Side-chain substitutions in a minibinder against a methanol dehydrogenase activator

The site on this methanol dehydrogenase activator from Bacillota posed a problem of mixed chemistry. Its helical face and neighbouring loops were rich in carboxylates, yet an arginine and several leucines lay among them. A binder had to accommodate both charges while covering the nonpolar surface between them.

Target sequence: MEKKIDSHLIYDGKIIKVYKDTVKCENGNEAFREVVRHHGGVGVLAIIDNKILLVKQYRYPNATDTLEIPAGKLELGEDTKLCALRELEEETGYSAKSITQIAKFLPTPGYSDEWLYVYEANDVFKVENPLSCDEDEEIEVVAIDIDKAYQKVVNGEIFDSKTMIAIMHAYINKKNI

Starting binder, 65 residues: MKTEEEIDREIRRQARRLIEVYGETDPALLERILRRKYYSGGATEEQLRKLKKAVREVLEEVENS

Predicted starting complex, target first:
């Protein structure tokens, strides 16, 4: 257990807050901790005709396109299930009759407090006049066969953590393991 | 480029769907969701006032229907 001695806000952003804390370790030593506070996010595994719905989008920090499950940031006080359905619709134009949580994990516990939640969408259907995505997002919907999606994870073409988890889940279920 | 009138119409359409289909009734949450969609780079004070007005009015319309 580490005890906070001091905390210094370095950056107060719209999406993240960055702190430099001084902590006392169990051994009595003092250390600095760089902490990124983030509300977390959700992702949705949606399967239609044995194909996983993915979105292709550009990710500025790594200057690369990614293939990811539909996903979005949680707003403060937002229900994770409602956020998941909203983001699925916004990014793909599909919704679902229900969703089931299949994962909850810490993507970067070494410096961030964010949680990610992954849901599987049940009884997926297309929405006639869907919610739109955010103005700063350019998203292309791509549907990929479960086995092909799995191979992309294995060969390093898909490298987003929540997406790898969702694809592995779908692959395991398809193999009845 | 969308006009102010087009943005207001879309904000009201999306607010109504968020309320009626997804049960989102917290005005502050609706404002944050919709602000991010249309003003991710920042909003003027006037744009924020119009957004808050639209959210309030749609909530009242749905509540009274």
């Amino acid at each position: 257990m580490e005890k906070k001695i001091d905390s210094h806000l370095i950056y107060d952003g719209k999406i993240i807050k960055v702190y430099k804390d001084t902590v006392k370790c169990e051994n009595g030593n003092e250390a600095f901790r760089e902490v990124v506070r983030h509300h977390g996010g959700v992702g949705v595994l949606a399967i239609i005709d044995n194909k996983i719905l993915l979105v292709k989008q550009y990710r500025y920090p790594n200057a690369t396109d990614t293939l990811e499950i539909p996903a979005g940031k949680l707003e403060l006080g937002e229900d994770t299930k409602l956020c998941a359905l909203r983001e699925l619709e916004e990014e793909t134009g599909y919704s679902a009759k229900s969703i089931t949580q299949i994962a909850k994990f810490l993507p970067t516990p070494g410096y961030s407090d964010e949680w990610l939640y992954v849901y599987e969408a049940n009884d997926v259907f297309k929405v006639e006049n869907p919610l739109s995505c955010d103005e700063d997002e350019e998203i292309e919907v791509v549907a990929i066969d479960i086995d092909k999606a799995y191979q992309k994870v294995v060969n390093g073409e898909i490298f987003d953590s929540k997406t790898m988890i969702a694809i592995m889940h779908a692959y395991i279920n398809k193999k009845n393991i | 480029m969308k006009t102010e009138e087009e943005i207001d119409r879309e904000i009201r359409r999306q607010a109504r769907r968020l309320i009626e289909v997804y049960g989102e009734t917290d005005p502050a949450l609706l404002e944050r969701i919709l602000r991010r969609k249309y003003y991710s780079g920042g909003a003027t004070e006037e744009q924020l006032r119009k957004l808050k007005k639209a959210v309030r009015e749609v909530l009242e319309e749905v509540e009274n229907s």

All structures and binding effects described here were computed, and none was measured in a laboratory. Each trial altered the parent sequence, meaning the best design so far, and was compared with it. Substitutions always refer to binder residues.

1. The first trial combined Y22→T/R32→Y/Y39→V. In the binder's first helix, Y22 lay against target L85, E89 and L131 and hydrogen-bonded to E89 and S95. R32, in the second helix, paired with target E75 and bonded to the L76 backbone, while loop residue Y39 bonded through its backbone to target E135. The variant ranked worse and could not be placed reliably on the target, so no single substitution could be blamed.

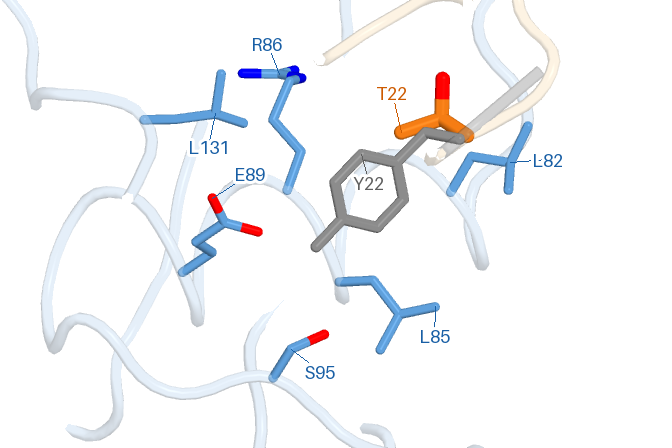
Y22→T, overlaid on the parent pose near target L85, E89 and S95, with the old side chain gray, the new one orange and target residues blue. Dashes in these pictures mark polar contacts in a single prediction; the discussion ignores those that don't recur across predictions.

2. K37→E reversed a charge in the second helix, where the lysine formed salt bridges with target E90 and D134 and bonded to the S132 backbone, despite lying near R86. This was predicted to weaken binding, and no dependable pose emerged. A carboxylate was probably repelled by the lysine's acidic partners.

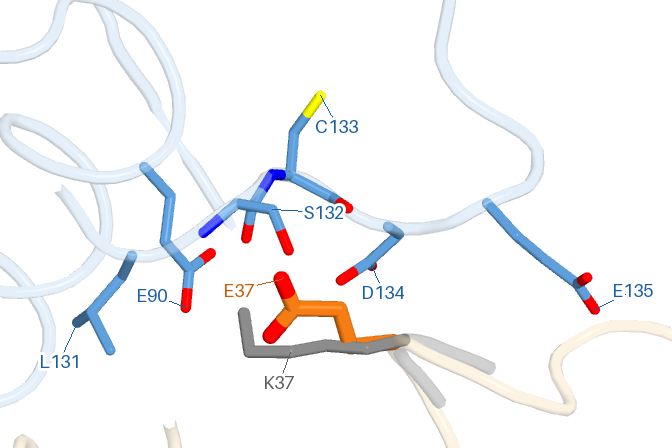
K37→E, overlaid on the parent pose near target E90, S132 and D134.

3. Q14→H/Y22→M/L29→Y changed Y22 along with two other contact residues. Q14, in the first helix, touched target L131 and hydrogen-bonded to S132, and L29, in the second, rested on target E75 and E78. The combination was inferior by the score. Its placement was uncertain, and the three effects could not be separated.

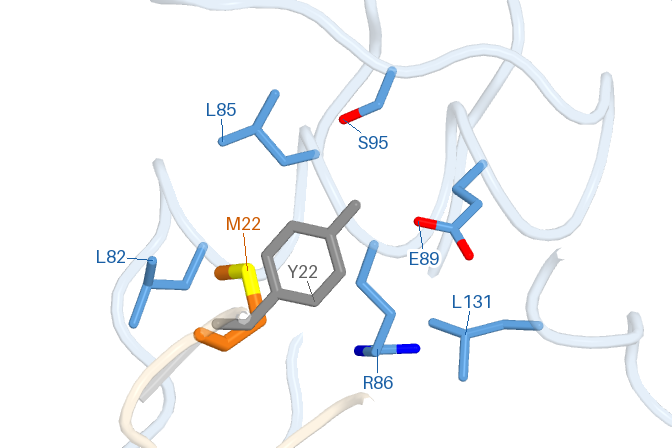
Y22→M, overlaid on the parent pose near target L85, E89 and L131.

4. K37→Y put a neutral ring in place of the lysine that bridged target E90 and D134. It was predicted to be harmless but no better, and was not kept. The tyrosine hydrogen-bonded to E90 and lay against target E90 and C133, while binder R36 exchanged its salt bridge to D134 for one to E90. Position 37 apparently could forgo its charge if it still offered a hydrogen-bond donor.

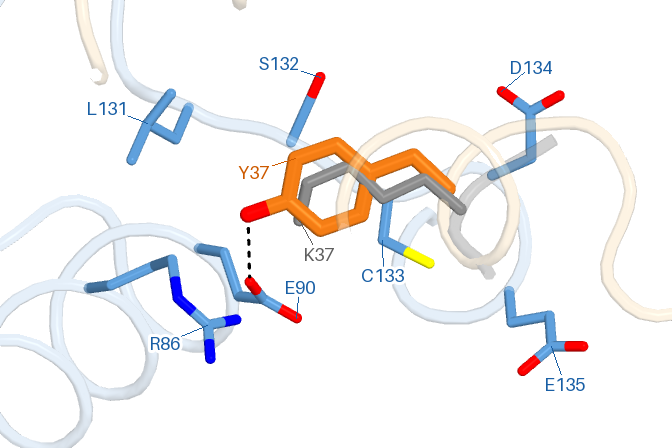
K37→Y beside target E90, C133 and D134.

5. R17→L removed a first-helix arginine that paired with target E89 and lay against L131. The substitution was predicted to destabilize the complex, and the model settled on no trustworthy pose. Leucine could supply nonpolar contact but no salt bridge, which suggested that the charge mattered.

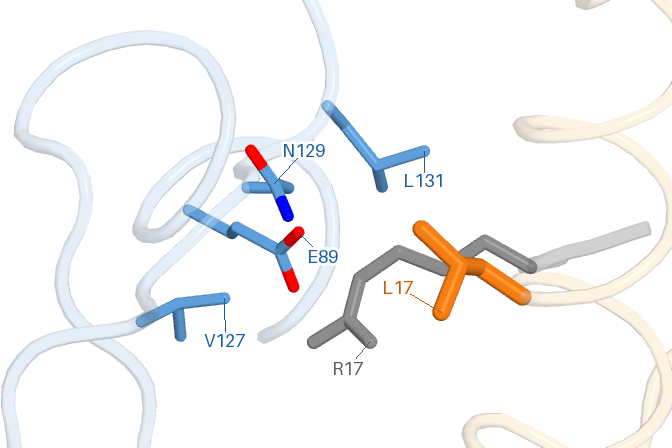
R17→L near target E89, V127 and L131.

6. Y22→W enlarged the ring that covered target L85 and L131 and bonded to E89 and S95. It ranked worse, with no reliable binding geometry. The indole may have been too bulky for this space.

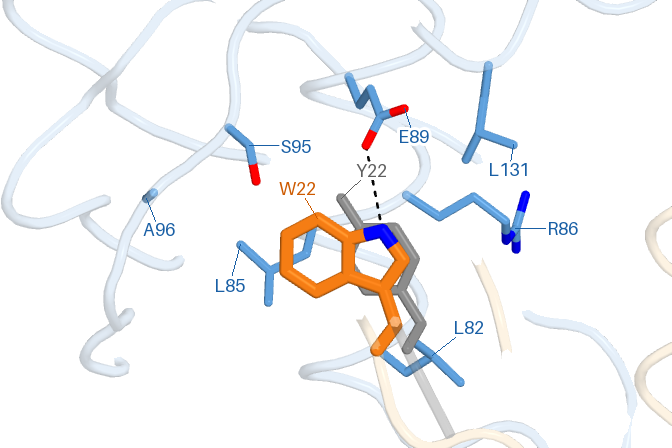
Y22→W near target L85, E89, S95 and L131.

7. Y38→N altered a second-helix residue that only grazed target S132 and E135. The ranking was essentially unchanged, and the parent sequence stood. Asparagine still brushed E135, binder Y22 gained contact with target R86, and binder Q14 lost its bonds to S132. These shifts may have offset one another.

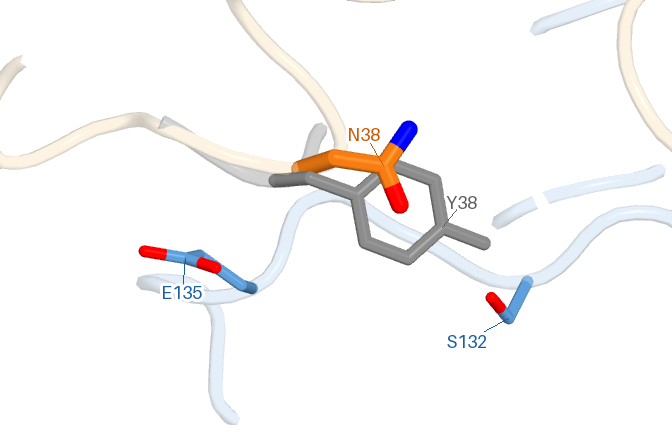
Y38→N beside target S132 and E135.

8. Y22→Q offered a flexible amide in place of the phenol lying on target L85 and bonded to E89 and S95. This was predicted to be harmful, and the pose was again uncertain. Glutamine can form hydrogen bonds, so the loss of nonpolar surface was a plausible cause.

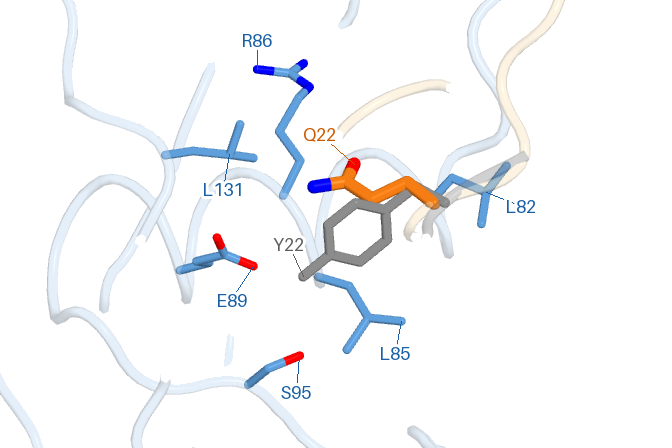
Y22→Q, overlaid on the parent pose near target L85, E89 and S95.

9. Y38→V placed a small branched side chain where tyrosine skimmed target S132 and E135. It was predicted to strengthen binding and entered the parent sequence. Valine itself scarcely reached E135, but binder R36 and S40 gained bonds to the backbones of target E135 and D136, respectively, while binder K37 lost its salt bridge to D134. Any benefit was probably indirect, through the seating of the helix end.

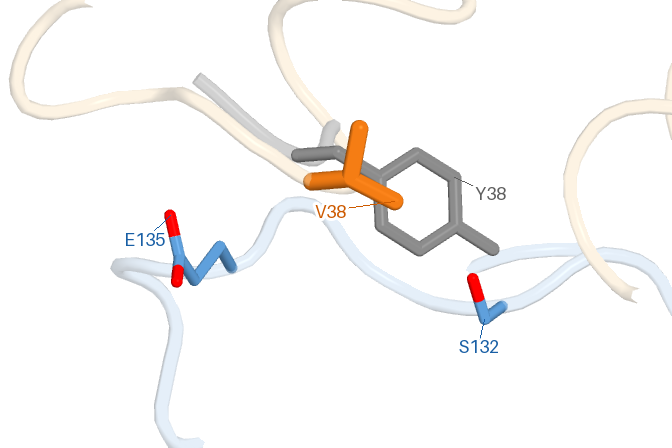
Y38→V beside target S132 and E135.

10. R17→E reversed the charge that faced target E89. The variant ranked far worse and lacked a credible pose. Exchanging a salt bridge for two opposed carboxylates would explain why the penalty exceeded that of leucine.

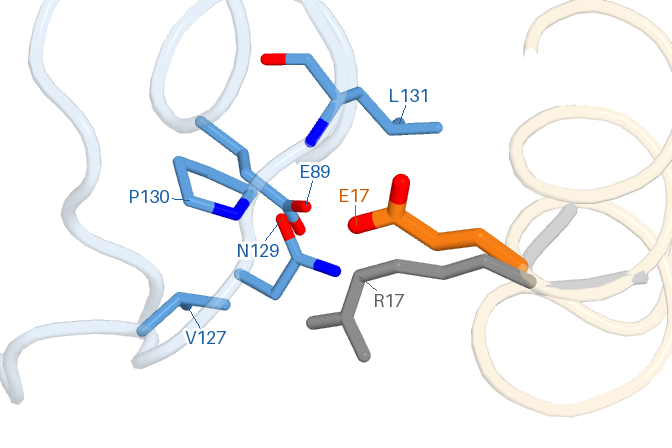
R17→E, overlaid on the parent pose near target E89 and L131.

11. E24→Y changed the loop between the first two helices. The glutamate had no persistent contact in the parent sequence, although it had lain near target E78 in the starting design. The variant was far superior by the score and was carried forward. The tyrosine lay against target E78 and L82 and hydrogen-bonded to E78, R86 and the L82 backbone. A ring with a neutral hydroxyl seemed well suited to a patch combining acid, base and leucine, and removing a negative charge may also have helped.

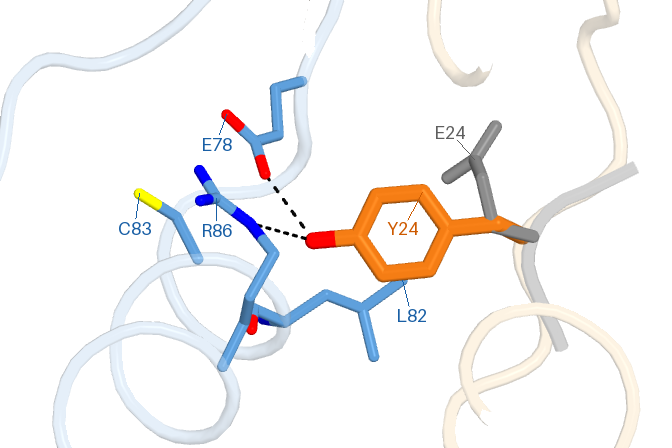
E24→Y among target E78, L82 and R86.

12. L34→F/V38→Y/E63→K restored the tyrosine where valine barely reached target E135. Neither L34, in the second helix, nor E63, in the third, made lasting target contact. The set was predicted to stabilize the complex and became the parent sequence. Y38 now rested on E135, while F34 and K63 still made no steady contact. Binder S40 gained a bond to target D136, and binder R32 lost its salt bridge to E75 but settled against L76. No substitution could be credited alone, and the contacts did not clearly explain the gain.

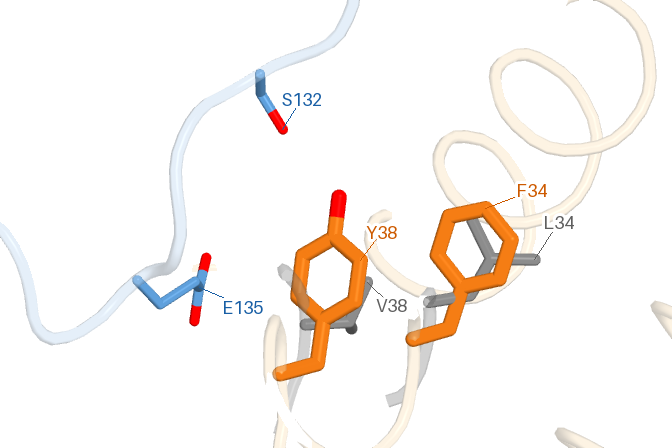
V38→Y and L34→F, with target S132 and E135.

13. Q14→S shortened the side chain that lay on target L131 and bonded to both the backbone and side chain of S132. Binding was predicted to weaken. Serine hardly touched L131 and made neither bond, and binder L18 also lost contact with L131. The position appeared to need glutamine's reach.

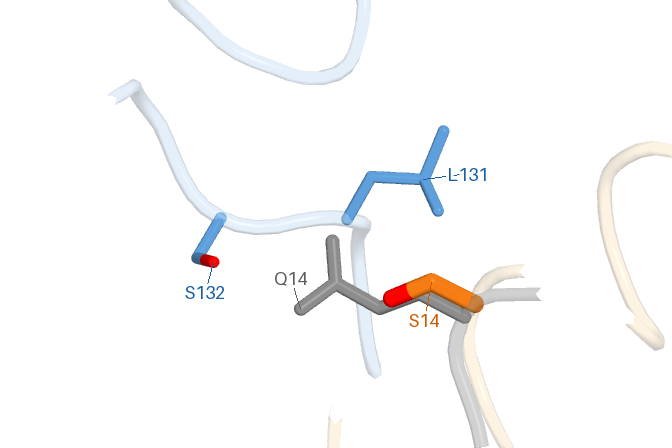
Q14→S beside target L131 and S132.

14. Q14→N/R17→E/L18→F altered three first-helix residues that all touched target L131. Q14 also bonded to target S132, R17 paired with E89 and touched V127, and L18 contacted R86. The variant ranked far worse. N14 kept L131 but lost the S132 bonds, E17 lay close to the like-charged E89, and F18 retained leucine's partners. Given trial 10, the charge reversal could have accounted for much of the loss, though the others may have contributed.

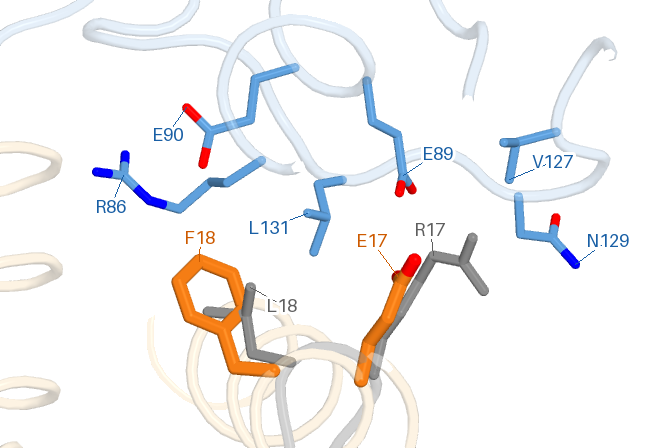
R17→E and L18→F near target R86, E89 and L131.

15. L29→K introduced a positive charge where leucine rested on target E75 and E78. Despite those acidic neighbours, it was predicted to be harmful. The lysine paired with neither, instead touching target G77 and bonding to its backbone, while binder R32 regained E75 and left L76. Leucine's packing was apparently worth more than an unpaired charge.

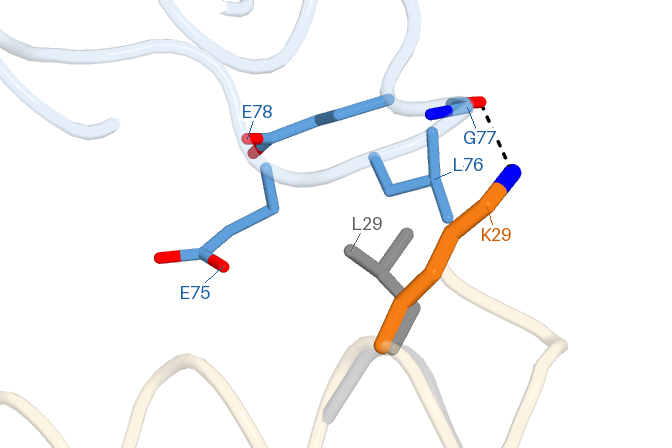
L29→K near target E75, G77 and E78.

16. Y22→L removed the hydroxyl bonded to target E89 and S95 and the ring lying on L85. The variant ranked about level and was not adopted. Leucine packed against target L85 and R86, and binder K37 recovered its salt bridge to D134. Moderately sized nonpolar bulk thus seemed sufficient, although the earlier variants at this position had been tested without Y24, which may have made it more forgiving.

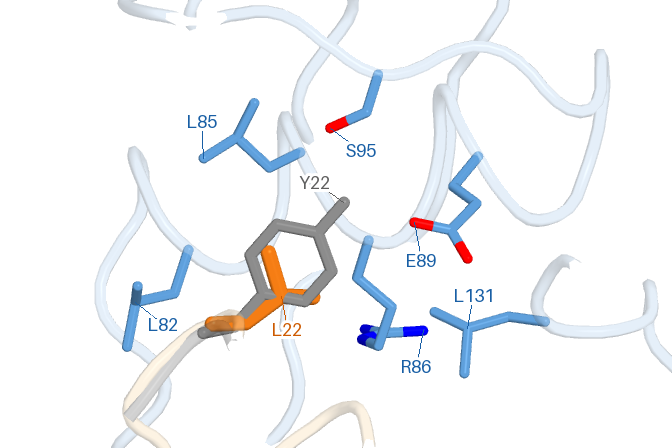
Y22→L beside target L85, R86 and E89.

17. R17→K exchanged one base for another at the position that paired with target E89 and touched V127 and L131. It was predicted to be neutral, and arginine was retained. Lysine preserved the salt bridge and the L131 contact, lost V127, and bonded to the backbones of target E128 and N129. Together with the leucine and glutamate variants, this pointed to positive charge as the main requirement.

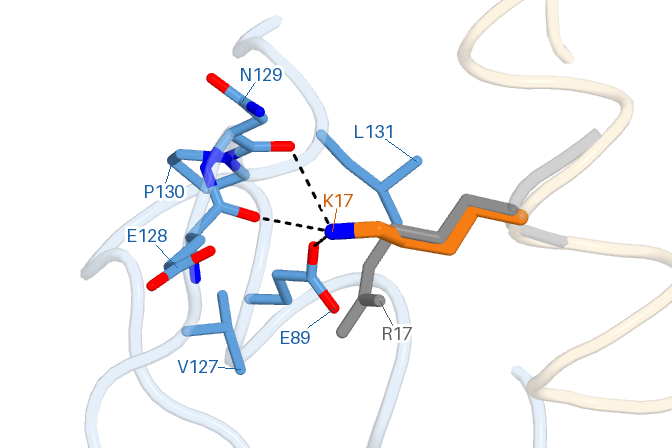
R17→K near target E89, E128, N129 and L131.

The best design was that of trial 12, which differed from the start by E24→Y/L34→F/E63→K, position 38 having returned to tyrosine. It ranked far better than the starting design, and its interface was predicted with confidence.

Final binder: MKTEEEIDREIRRQARRLIEVYGYTDPALLERIFRRKYYSGGATEEQLRKLKKAVREVLEEVKNS

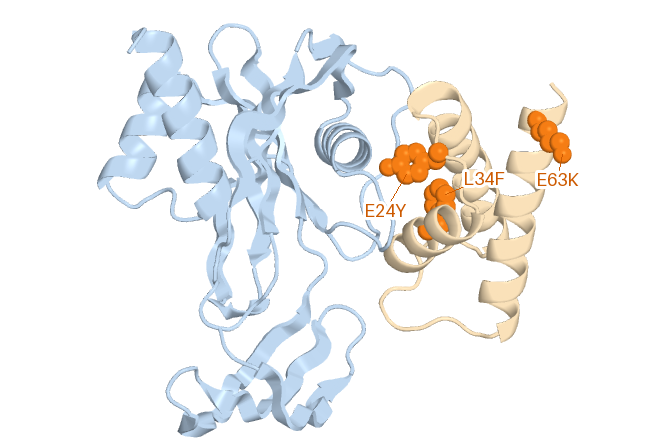
The final complex, with the target pale blue, the binder pale orange and side chains that differ from the start as orange spheres.

Overall, the predictions favored a positive side chain at binder position 17 facing target E89, glutamine at 14 to reach S132, and tyrosine at 24 against E78, L82 and R86, the source of the largest gain. They preferred tyrosine or leucine at 22 over target L85, leucine at 29 against E75 and E78, and lysine or tyrosine at 37 to engage E90. Binder R13, L18, R32, I33, R36 and S40 also carried the modelled interface but were never varied alone, while position 38 accepted several side chains. The predictions disfavored acids at 17 or 37, leucine at 17, serine at 14, tryptophan or glutamine at 22, and lysine at 29. Acidic as the site was, they supported positive charge where it found a partner, and neutral packing residues over its mixed patches.